The starting design is an antibody Fv directed at the small ribosomal subunit protein uS11 from a Patescibacteria bacterium.

Target: MSPISKSKPSTTKITRTIPRGRIYITATFNNTIVSITDEKGNVVCWSSTGGSGFSGSRKSSPYAATVTVENAINKAKAYGMHEMELFLKGPGPGRDAALRVLRAQKIHVPMIADLTPVPHNGTKPRKQKHNR

Starting design: VH: DVQLQESGPSLVKPSQTLSLTCSVTGDDIGNDAWSWIRKFPGNRLEYMGFVFNEEIPLYNPSLKSRISITRDTSKNQYYLDLNSVTTEDTATYYCANGEFDYWGQGTLVTVSA VL: DIVLTQSPATLSVTPGNSVSLSCRASQSVSRFLHWYQQKSHESPRLLIKYASQRFSGIPSRFSGSGSGTDFTLSINSVETEDFGMYFCQQDLMLPPTFGGGTKLEIK

Modelled complex:
């Protein structure tokens, strides 16, 4: 973590405040992608392991996933967000990283949902319109 | 190595739609978010928007009514459509990943009658 | 939108000397301020992420500092390949915005 200079005049004049939102974690074996939205699903901020400075096989490490989640959450905190519904997709290391970072950052998580596609016995496939 | 390459027309007439393609090699476009940025004469850079998945694009509010960014994962390409262009849309257009650590080489698009 | 003001607009330097480029944000962007270099006829190249973290492959003569509203890119012992445009960019608040740039040119 870089040294943080505490400036006395911290301005928030035109900052949009979004106290609650949603955090979506797509955790593949190759990458962790985090998007954070408002309650209506509009993207507020996001991060990926590539954009967090990792490349090659390091993108799949638990450390890279942790940094990626931290970067996204730190962006969201600038909007005053202190509560996030958590949506998880995929089996990668980003799943555990998300839970651990949210807890460490003291973000209230009122709901956790797993969006990982699962086969349905005798039912239609999940909604995947463009990849059928 | 990730590589991005813009393609499309270099000249577009006012009121028409500017359509550009970004071809990505060295990564699957499903693994990142993908952006368009433009650089006006005079070196001003403007973020245009990105696509993360097909249901949640993010657009610069200044372009919101005119812009569409879409992707085709089977071709590993994503696209920019900018409607109703004017001469003020003359710029060099870049594709980039969502956090701008990889950029295409850029393509100059001139809007003139 | 967050406005990033870069100064000076043009900086003339003799190779071997050191320089500092300034970027000031209209409101706090915390550490989410990044620096890019763009040479003539090239695409932008990421130099510094998160105010002070050099991106992979960037020479150690480049360094960044600052937080909140005031940021500096330093180039120690400028080399001839360093001449070109330098942009700061924030991605804390949407939309992401870029500074107007500083042109680094040979004196």
């Amino acid at each position: 973590m870089s040294p943080i200079s505490k400036s006395k005049p911290s301005t928030t004049k035109i900052t949009r405040t979004i106290p609650r939102g949603r955090i979506y974690i797509t955790a593949t074996f190759n990458n962790t992608i985090v998007s954070i939205t408002d309650e209506k699903g509009n993207v507020v901020c996001w991060s990926s392991t590539g954009g967090s400075g990792f490349s090659g096989s390091r993108k799949s490490s638990p450390y890279a996933a942790t940094v990626t989640v931290e970067n996204a959450i730190n962006k969201a905190k600038a909007y005053g967000m202190h509560e996030m519904e958590l949506f998880l997709k995929g089996p990668g290391p980003g799943r555990d990283a998300a839970l651990r970072v949210l807890r460490a950052q003291k973000i209230h998580v009122p709901m956790i949902a797993d969006l990982t596609p699962v086969p349905h016995n005798g039912t239609k496939p999940r909604k995947q319109k463009h990849n059928r | 190595d990730v590589q991005l390459q813009e393609s499309g027309p270099s000249l577009v007439k006012p009121s028409q739609t500017l359509s550009l393609t970004c071809s990505v090699t060295g990564d699957d476009i499903g693994n990142d978010a993908w952006s368009w940025i433009r650089k006006f004469p005079g070196n001003r850079l403007e973020y245009m928007g990105f696509v993360f998945n097909e249901e949640i694009p993010l657009y610069n509010p200044s372009l919101k009514s005119r812009i569409s960014i879409t992707r085709d994962t089977s071709k590993n390409q994503y696209y920019l459509d900018l409607n109703s262009v004017t001469t003020e849309d003359t710029a060099t257009y870049y594709c980039a990943n969502g956090e701008f650590d990889y950029w295409g080489q850029g393509t100059l698009v001139t809007v003139s009658a | 939108d967050i406005v990033l003001t870069q100064s000076p607009a043009t900086l003339s330097v003799t190779p071997g000397n050191s320089v500092s480029l300034s970027c000031r944000a209209s409101q706090s962007v915390s550490r989410f301020l990044h620096w890019y270099q763009q040479k003539s006829h090239e695409s932008p190249r990421l130099l510094i992420k998160y105010a002070s973290q050099r991106f992979s492959g960037i020479p150690s003569r480049f360094s960044g500092s600052g937080s909140g509203t005031d940021f500096t890119l330093s180039i120690n012992s400028v080399e001839t390949e360093d001449f070109g445009m330098y942009f700061c960019q924030q991605d804390l608040m949407l939309p992401p915005t870029f500074g107007g740039g500083t042109k680094l040119e040979i004196k």

All structures and binding effects described here are computed, with none measured by experiment. Antibody residues carry H: (heavy) or L: (light) and are numbered sequentially along each chain; target residues have no prefix.

The heavy chain sits on the target's strands, with H:F52 against I33 and S35, H:F50 against W46, and H:E99 along W46 to G51. The light chain covers a helix: L:Y50 and L:R31 hydrogen-bond to N71, L:F32 rests on N74 and K75, and L:D91 forms a salt bridge with K75. Each mutant is built from and compared with the incumbent, the best design so far.

What happens with G to Y at position H:98 and F to Q at position L:32?

Prediction: The mutant ranks far lower. H:G98 in CDR-H3 only grazed W46, while L:F32 in CDR-L1 lay against N74 and K75. The mutant cannot be placed reliably, so crowding by tyrosine and loss of the phenyl ring are only possible explanations.

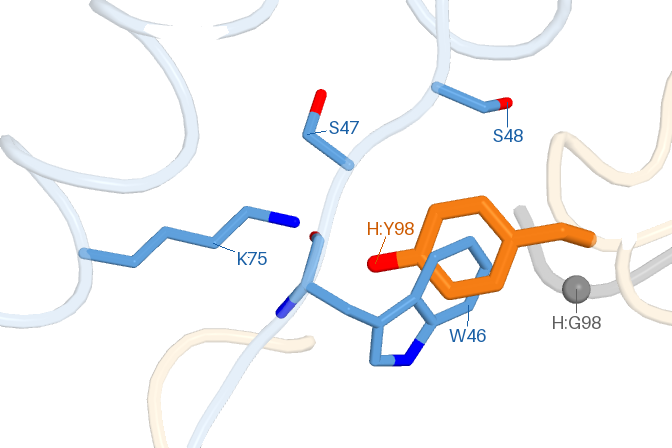
G to Y at H:98, overlaid on the incumbent's pose near W46, S48 and K75, with the old side chain gray, the new one orange and target residues blue. Dashes in these pictures mark polar contacts in a single prediction; the text follows the consensus of the predictions, so the two can differ.

How does the design respond to G to I at position H:30 and Y to N at position L:50?

Prediction: The pair is neutral, and the incumbent stays. H:30 loses its faint touch on I33, and the shorter asparagine in CDR-L2 only brushes N71, where tyrosine hydrogen-bonded. The pose shifts and H:F52 leaves S35. The tyrosine's bond appears dispensable here.

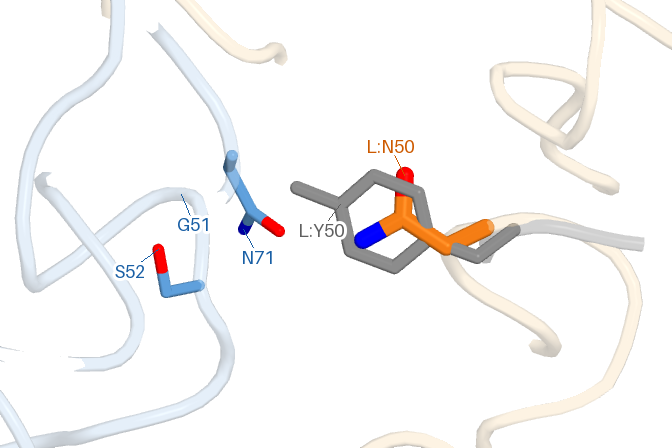
Y to N at L:50, beside G51, S52 and N71.

What about G to W at position H:98 with F to D at position L:32?

Prediction: This is severely deleterious. Again no dependable pose emerges. A bulky ring replaces the glycine near W46, and a small acid replaces the ring on N74 and K75. Either could be responsible.

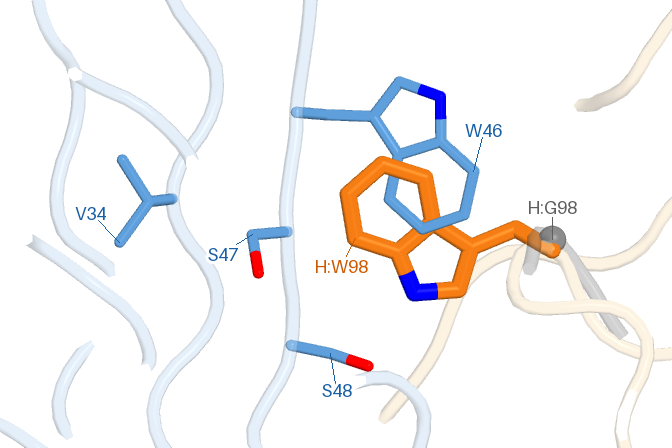
G to W at H:98, overlaid on the incumbent's pose near V34, W46 and S48.

Where do G to F at position H:30 and S to I at position L:28 leave the design?

Prediction: It ranks about level with the incumbent, which is retained. Like glycine, H:F30 only skims I33, and L:28 has no lasting contact in either form, so the added hydrophobic bulk seems to find little to cover. The pose shifts, and H:D27 loses its salt bridge with K59.

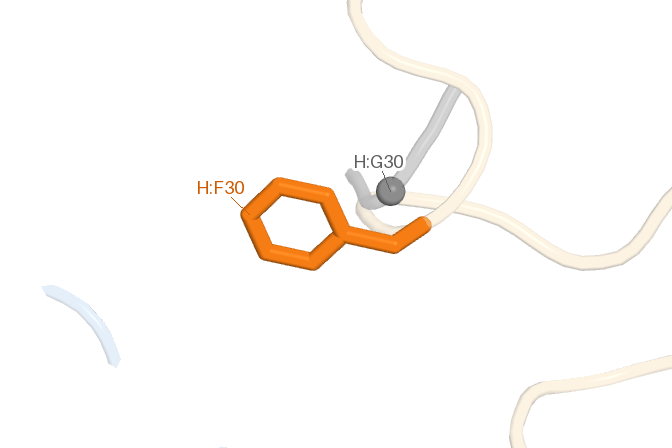
G to F at H:30, with no target residue near enough to draw.

What follows from L to N at position H:58 and L to V at position L:92?

Prediction: The pair is advantageous and becomes the incumbent. H:58 in CDR-H2 still only grazes V43, while the shorter L:V92 in CDR-L3 keeps K75 and releases A78. In a shifted pose, H:E99 gains a salt bridge with K75 and a hydrogen bond to the G51 backbone, and L:Y50 meets S52. This reseating may outweigh the lost links from H:D27 to K59 and L:Q27 to T15.

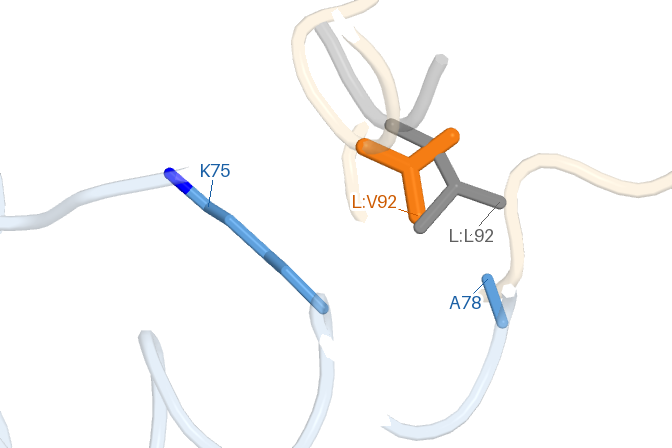
L to V at L:92, beside K75 and A78.

How do F to K at position H:50, N to M at position H:58 and Y to H at position L:50 fare together?

Prediction: They are tolerated, without displacing the incumbent. Lysine lies against W46 as phenylalanine did, plausibly using its hydrocarbon stem, and methionine adds packing with V43 and W46. Histidine gives up tyrosine's hydrogen bonds to G51 and N71, H:E99 loses its bonds to G51 and K75, and L:L94 leaves V43. Gains and losses may cancel.

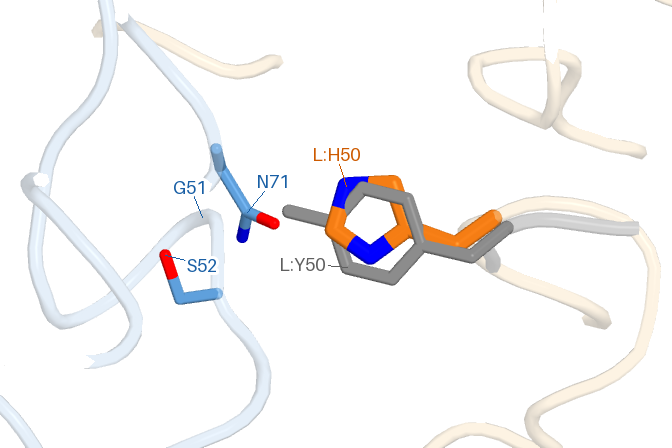
Y to H at L:50, beside G51, S52 and N71.

What is the effect of E to L at position H:99, Y to L at position H:102 and R to L at position L:31?

Prediction: The mutant ranks lower. H:L99 still covers W46 and G51, but its nonpolar side chain cannot reproduce glutamate's bonds to the S48 and G51 backbones or to K75. L:31 loses its hydrogen bond to N71, and H:102 stays out of contact. The missing polar links are the likely cost.

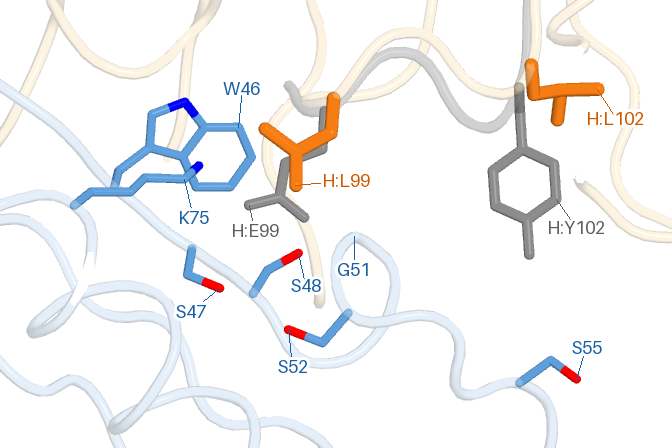
E to L at H:99 and Y to L at H:102, with W46, S48, G51 and K75.

What comes of Y to A at position L:50 and D to P at position L:91?

Prediction: The result is strongly damaging. Alanine loses tyrosine's contacts with G51, S52 and N71, proline loses the K75 salt bridge, and the pose shifts. Since other replacements at L:50 were tolerated, suspicion falls on L:91, where proline removes a charge and constrains the backbone, though neither mutation is tested alone.

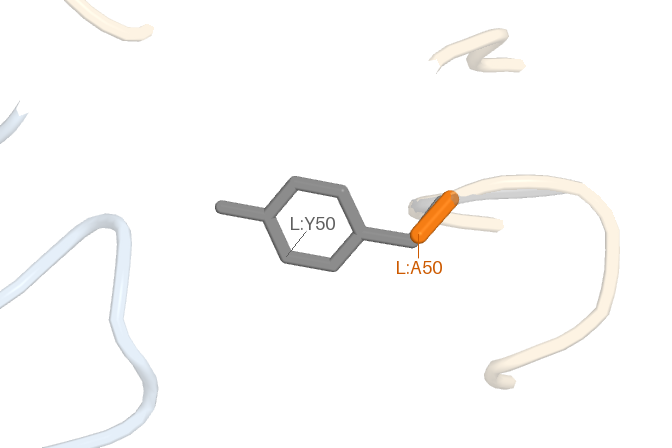
Y to A at L:50, with the old binder overlaid on the new pose and no target residue near enough to draw.

How does F to Q at position L:32 with Y replacing L at position L:94 compare?

Prediction: It ranks much lower. Glutamine only brushes K75, where phenylalanine covered N71, N74 and K75. L:Y94 keeps V43 and V44, trades C45 for W46, and swaps a backbone bond to Y79 for one to V44. As the pose shifts, H:E99 loses W46, S47 and K75, despite new heavy-chain contacts elsewhere. Every mutant lacking L:F32 has fallen sharply, suggesting that this ring matters, although each has a second mutation.

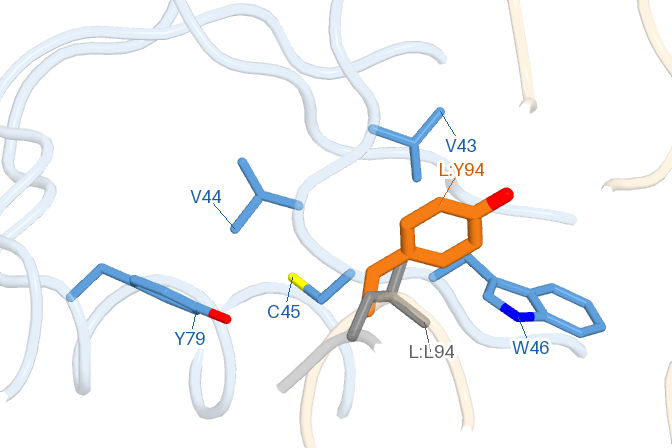
L to Y at L:94, among V43, V44, C45, W46 and Y79.

What do D to N at position H:32 and D to Q at position H:101 do?

Prediction: They are beneficial, giving a new incumbent. H:32 remains in light contact around N31 and I33. H:Q101, longer than aspartate and able to donate a hydrogen bond, binds the G50 backbone that was previously only grazed. That bond or the reduced negative charge may help, even though H:E99 loses S47 and its K75 salt bridge.

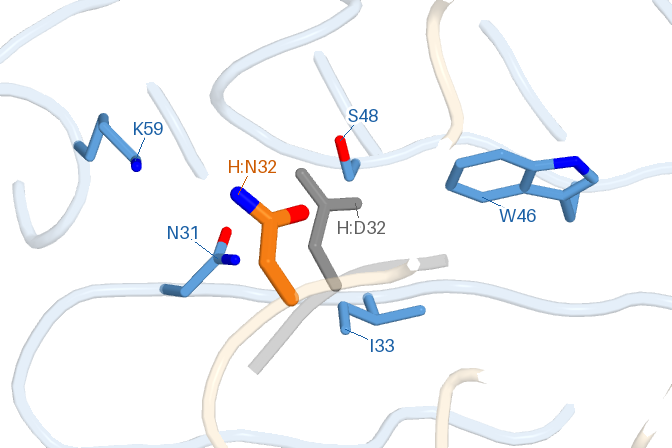
D to N at H:32, near N31, I33, W46, S48 and K59.

What results from F to R at position H:52 and Q to L at position H:101?

Prediction: The combination is deleterious. Arginine keeps the I33 contact and adds a hydrogen bond to S35. Leucine rests on G50 and G51 but cannot make glutamine's hydrogen bond, and L:L94 loses its backbone pairing with V44. These backbone links may be worth more than the gains, which include H:E99 bonding to S48.

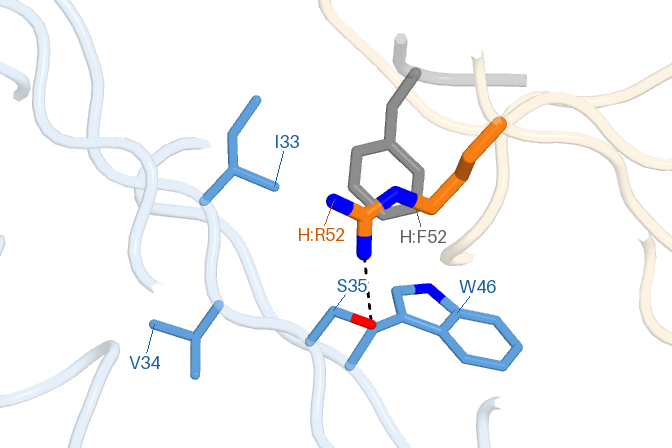
F to R at H:52, beside I33, S35 and W46.

How does the design take D to S at position H:28, F to N at position H:52 and P to A at position L:96?

Prediction: The mutant ranks higher and takes over as incumbent. Neither H:28 nor L:96 holds a steady contact before or after. H:N52 gives up I33 and only skims S35 and V43, but H:N53 now meets I33 and H:E54 forms a salt bridge with K89. The smaller side chain may let CDR-H2 settle against the strands.

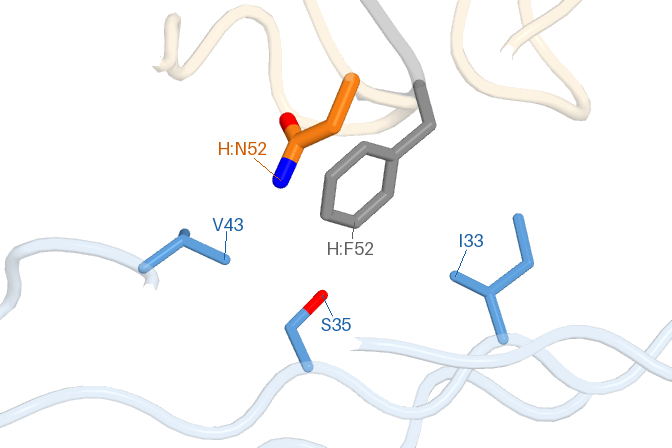
F to N at H:52, near I33, S35 and V43.

What happens with N to F at position H:52, E to T at position H:55 and S to K at position L:30?

Prediction: The mutant falls below the incumbent. The restored phenylalanine lies against T26 and I33, while H:N53 loses I33 and L:L94 loses its bond to Y79. H:55 stays out of contact, and L:K30 gains a hydrogen bond to the N74 backbone. Other light-chain bonds also form, so the contacts do not fully explain the drop, though it fits a preference for a small H:52.

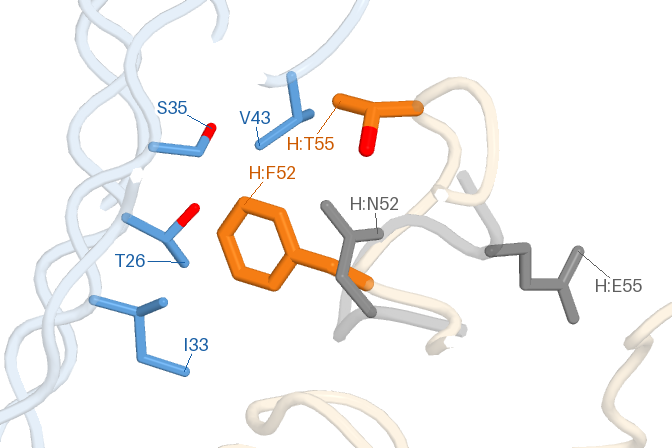
N to F at H:52 and E to T at H:55, with T26, I33, S35 and V43.

What is the outcome of N to D at position H:53 and E to D at position H:54?

Prediction: The pair is damaging. H:53 moves from I33 to T26, and H:D54, one carbon shorter than glutamate, no longer reaches K89. L:L94 also loses its bond to Y79. New hydrogen bonds to N31 and S35 apparently fail to compensate.

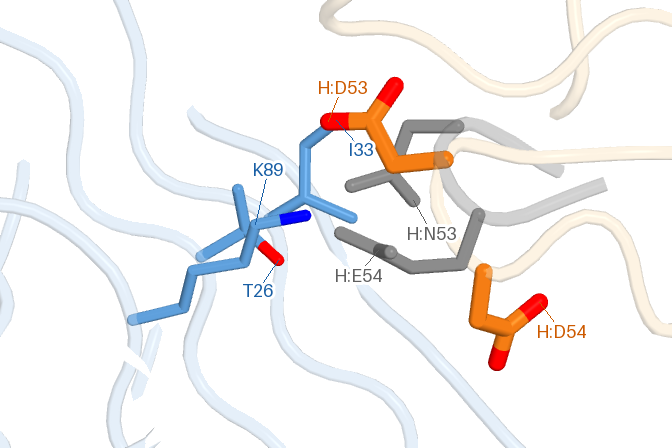
N to D at H:53 and E to D at H:54, with T26, I33 and K89.

The best design overall carries forward H:S28, H:N32, H:N52, H:N58, H:Q101, L:V92 and L:A96. It ranks far higher than the start, and its interface is modelled with confidence.

Final design: VH: DVQLQESGPSLVKPSQTLSLTCSVTGDSIGNNAWSWIRKFPGNRLEYMGFVNNEEIPNYNPSLKSRISITRDTSKNQYYLDLNSVTTEDTATYYCANGEFQYWGQGTLVTVSA VL: DIVLTQSPATLSVTPGNSVSLSCRASQSVSRFLHWYQQKSHESPRLLIKYASQRFSGIPSRFSGSGSGTDFTLSINSVETEDFGMYFCQQDVMLPATFGGGTKLEIK

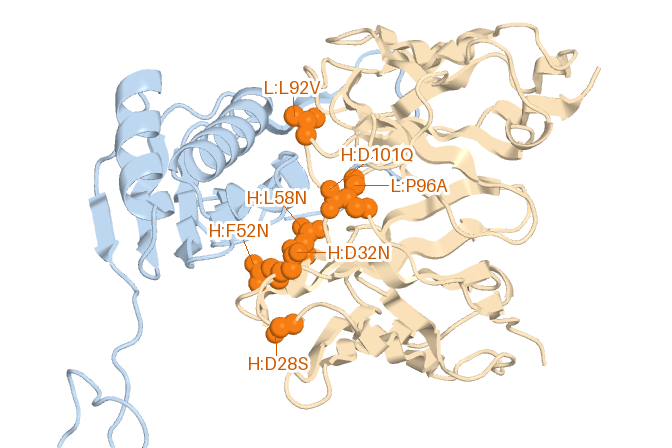
The whole final complex, with the target pale blue, the binder pale orange and side chains that differ from the start as orange spheres.

Against this target, the predictions favor nonpolar cover for W46 and V43 to C45, supplied by H:A33, H:F50 and L:L94, and an aromatic L:F32 across N71, N74 and K75. They favor acids that reach the lysines: L:D91 for K75 and the longer H:E54 for K89. Around S48, G50 and G51 they favor the hydrogen-bonding side chains H:E99 and H:Q101, while a small H:N52 appears to leave I33 to H:N53. Positions H:30, H:50 and L:50 show some latitude.

Best avoided on these predictions are large rings at H:98 or L:94, polar replacements for L:F32, proline at L:91, leucine at H:99 or H:101, and a shortened acid at H:54. Because every mutant combines mutations, these preferences for single positions remain inferences.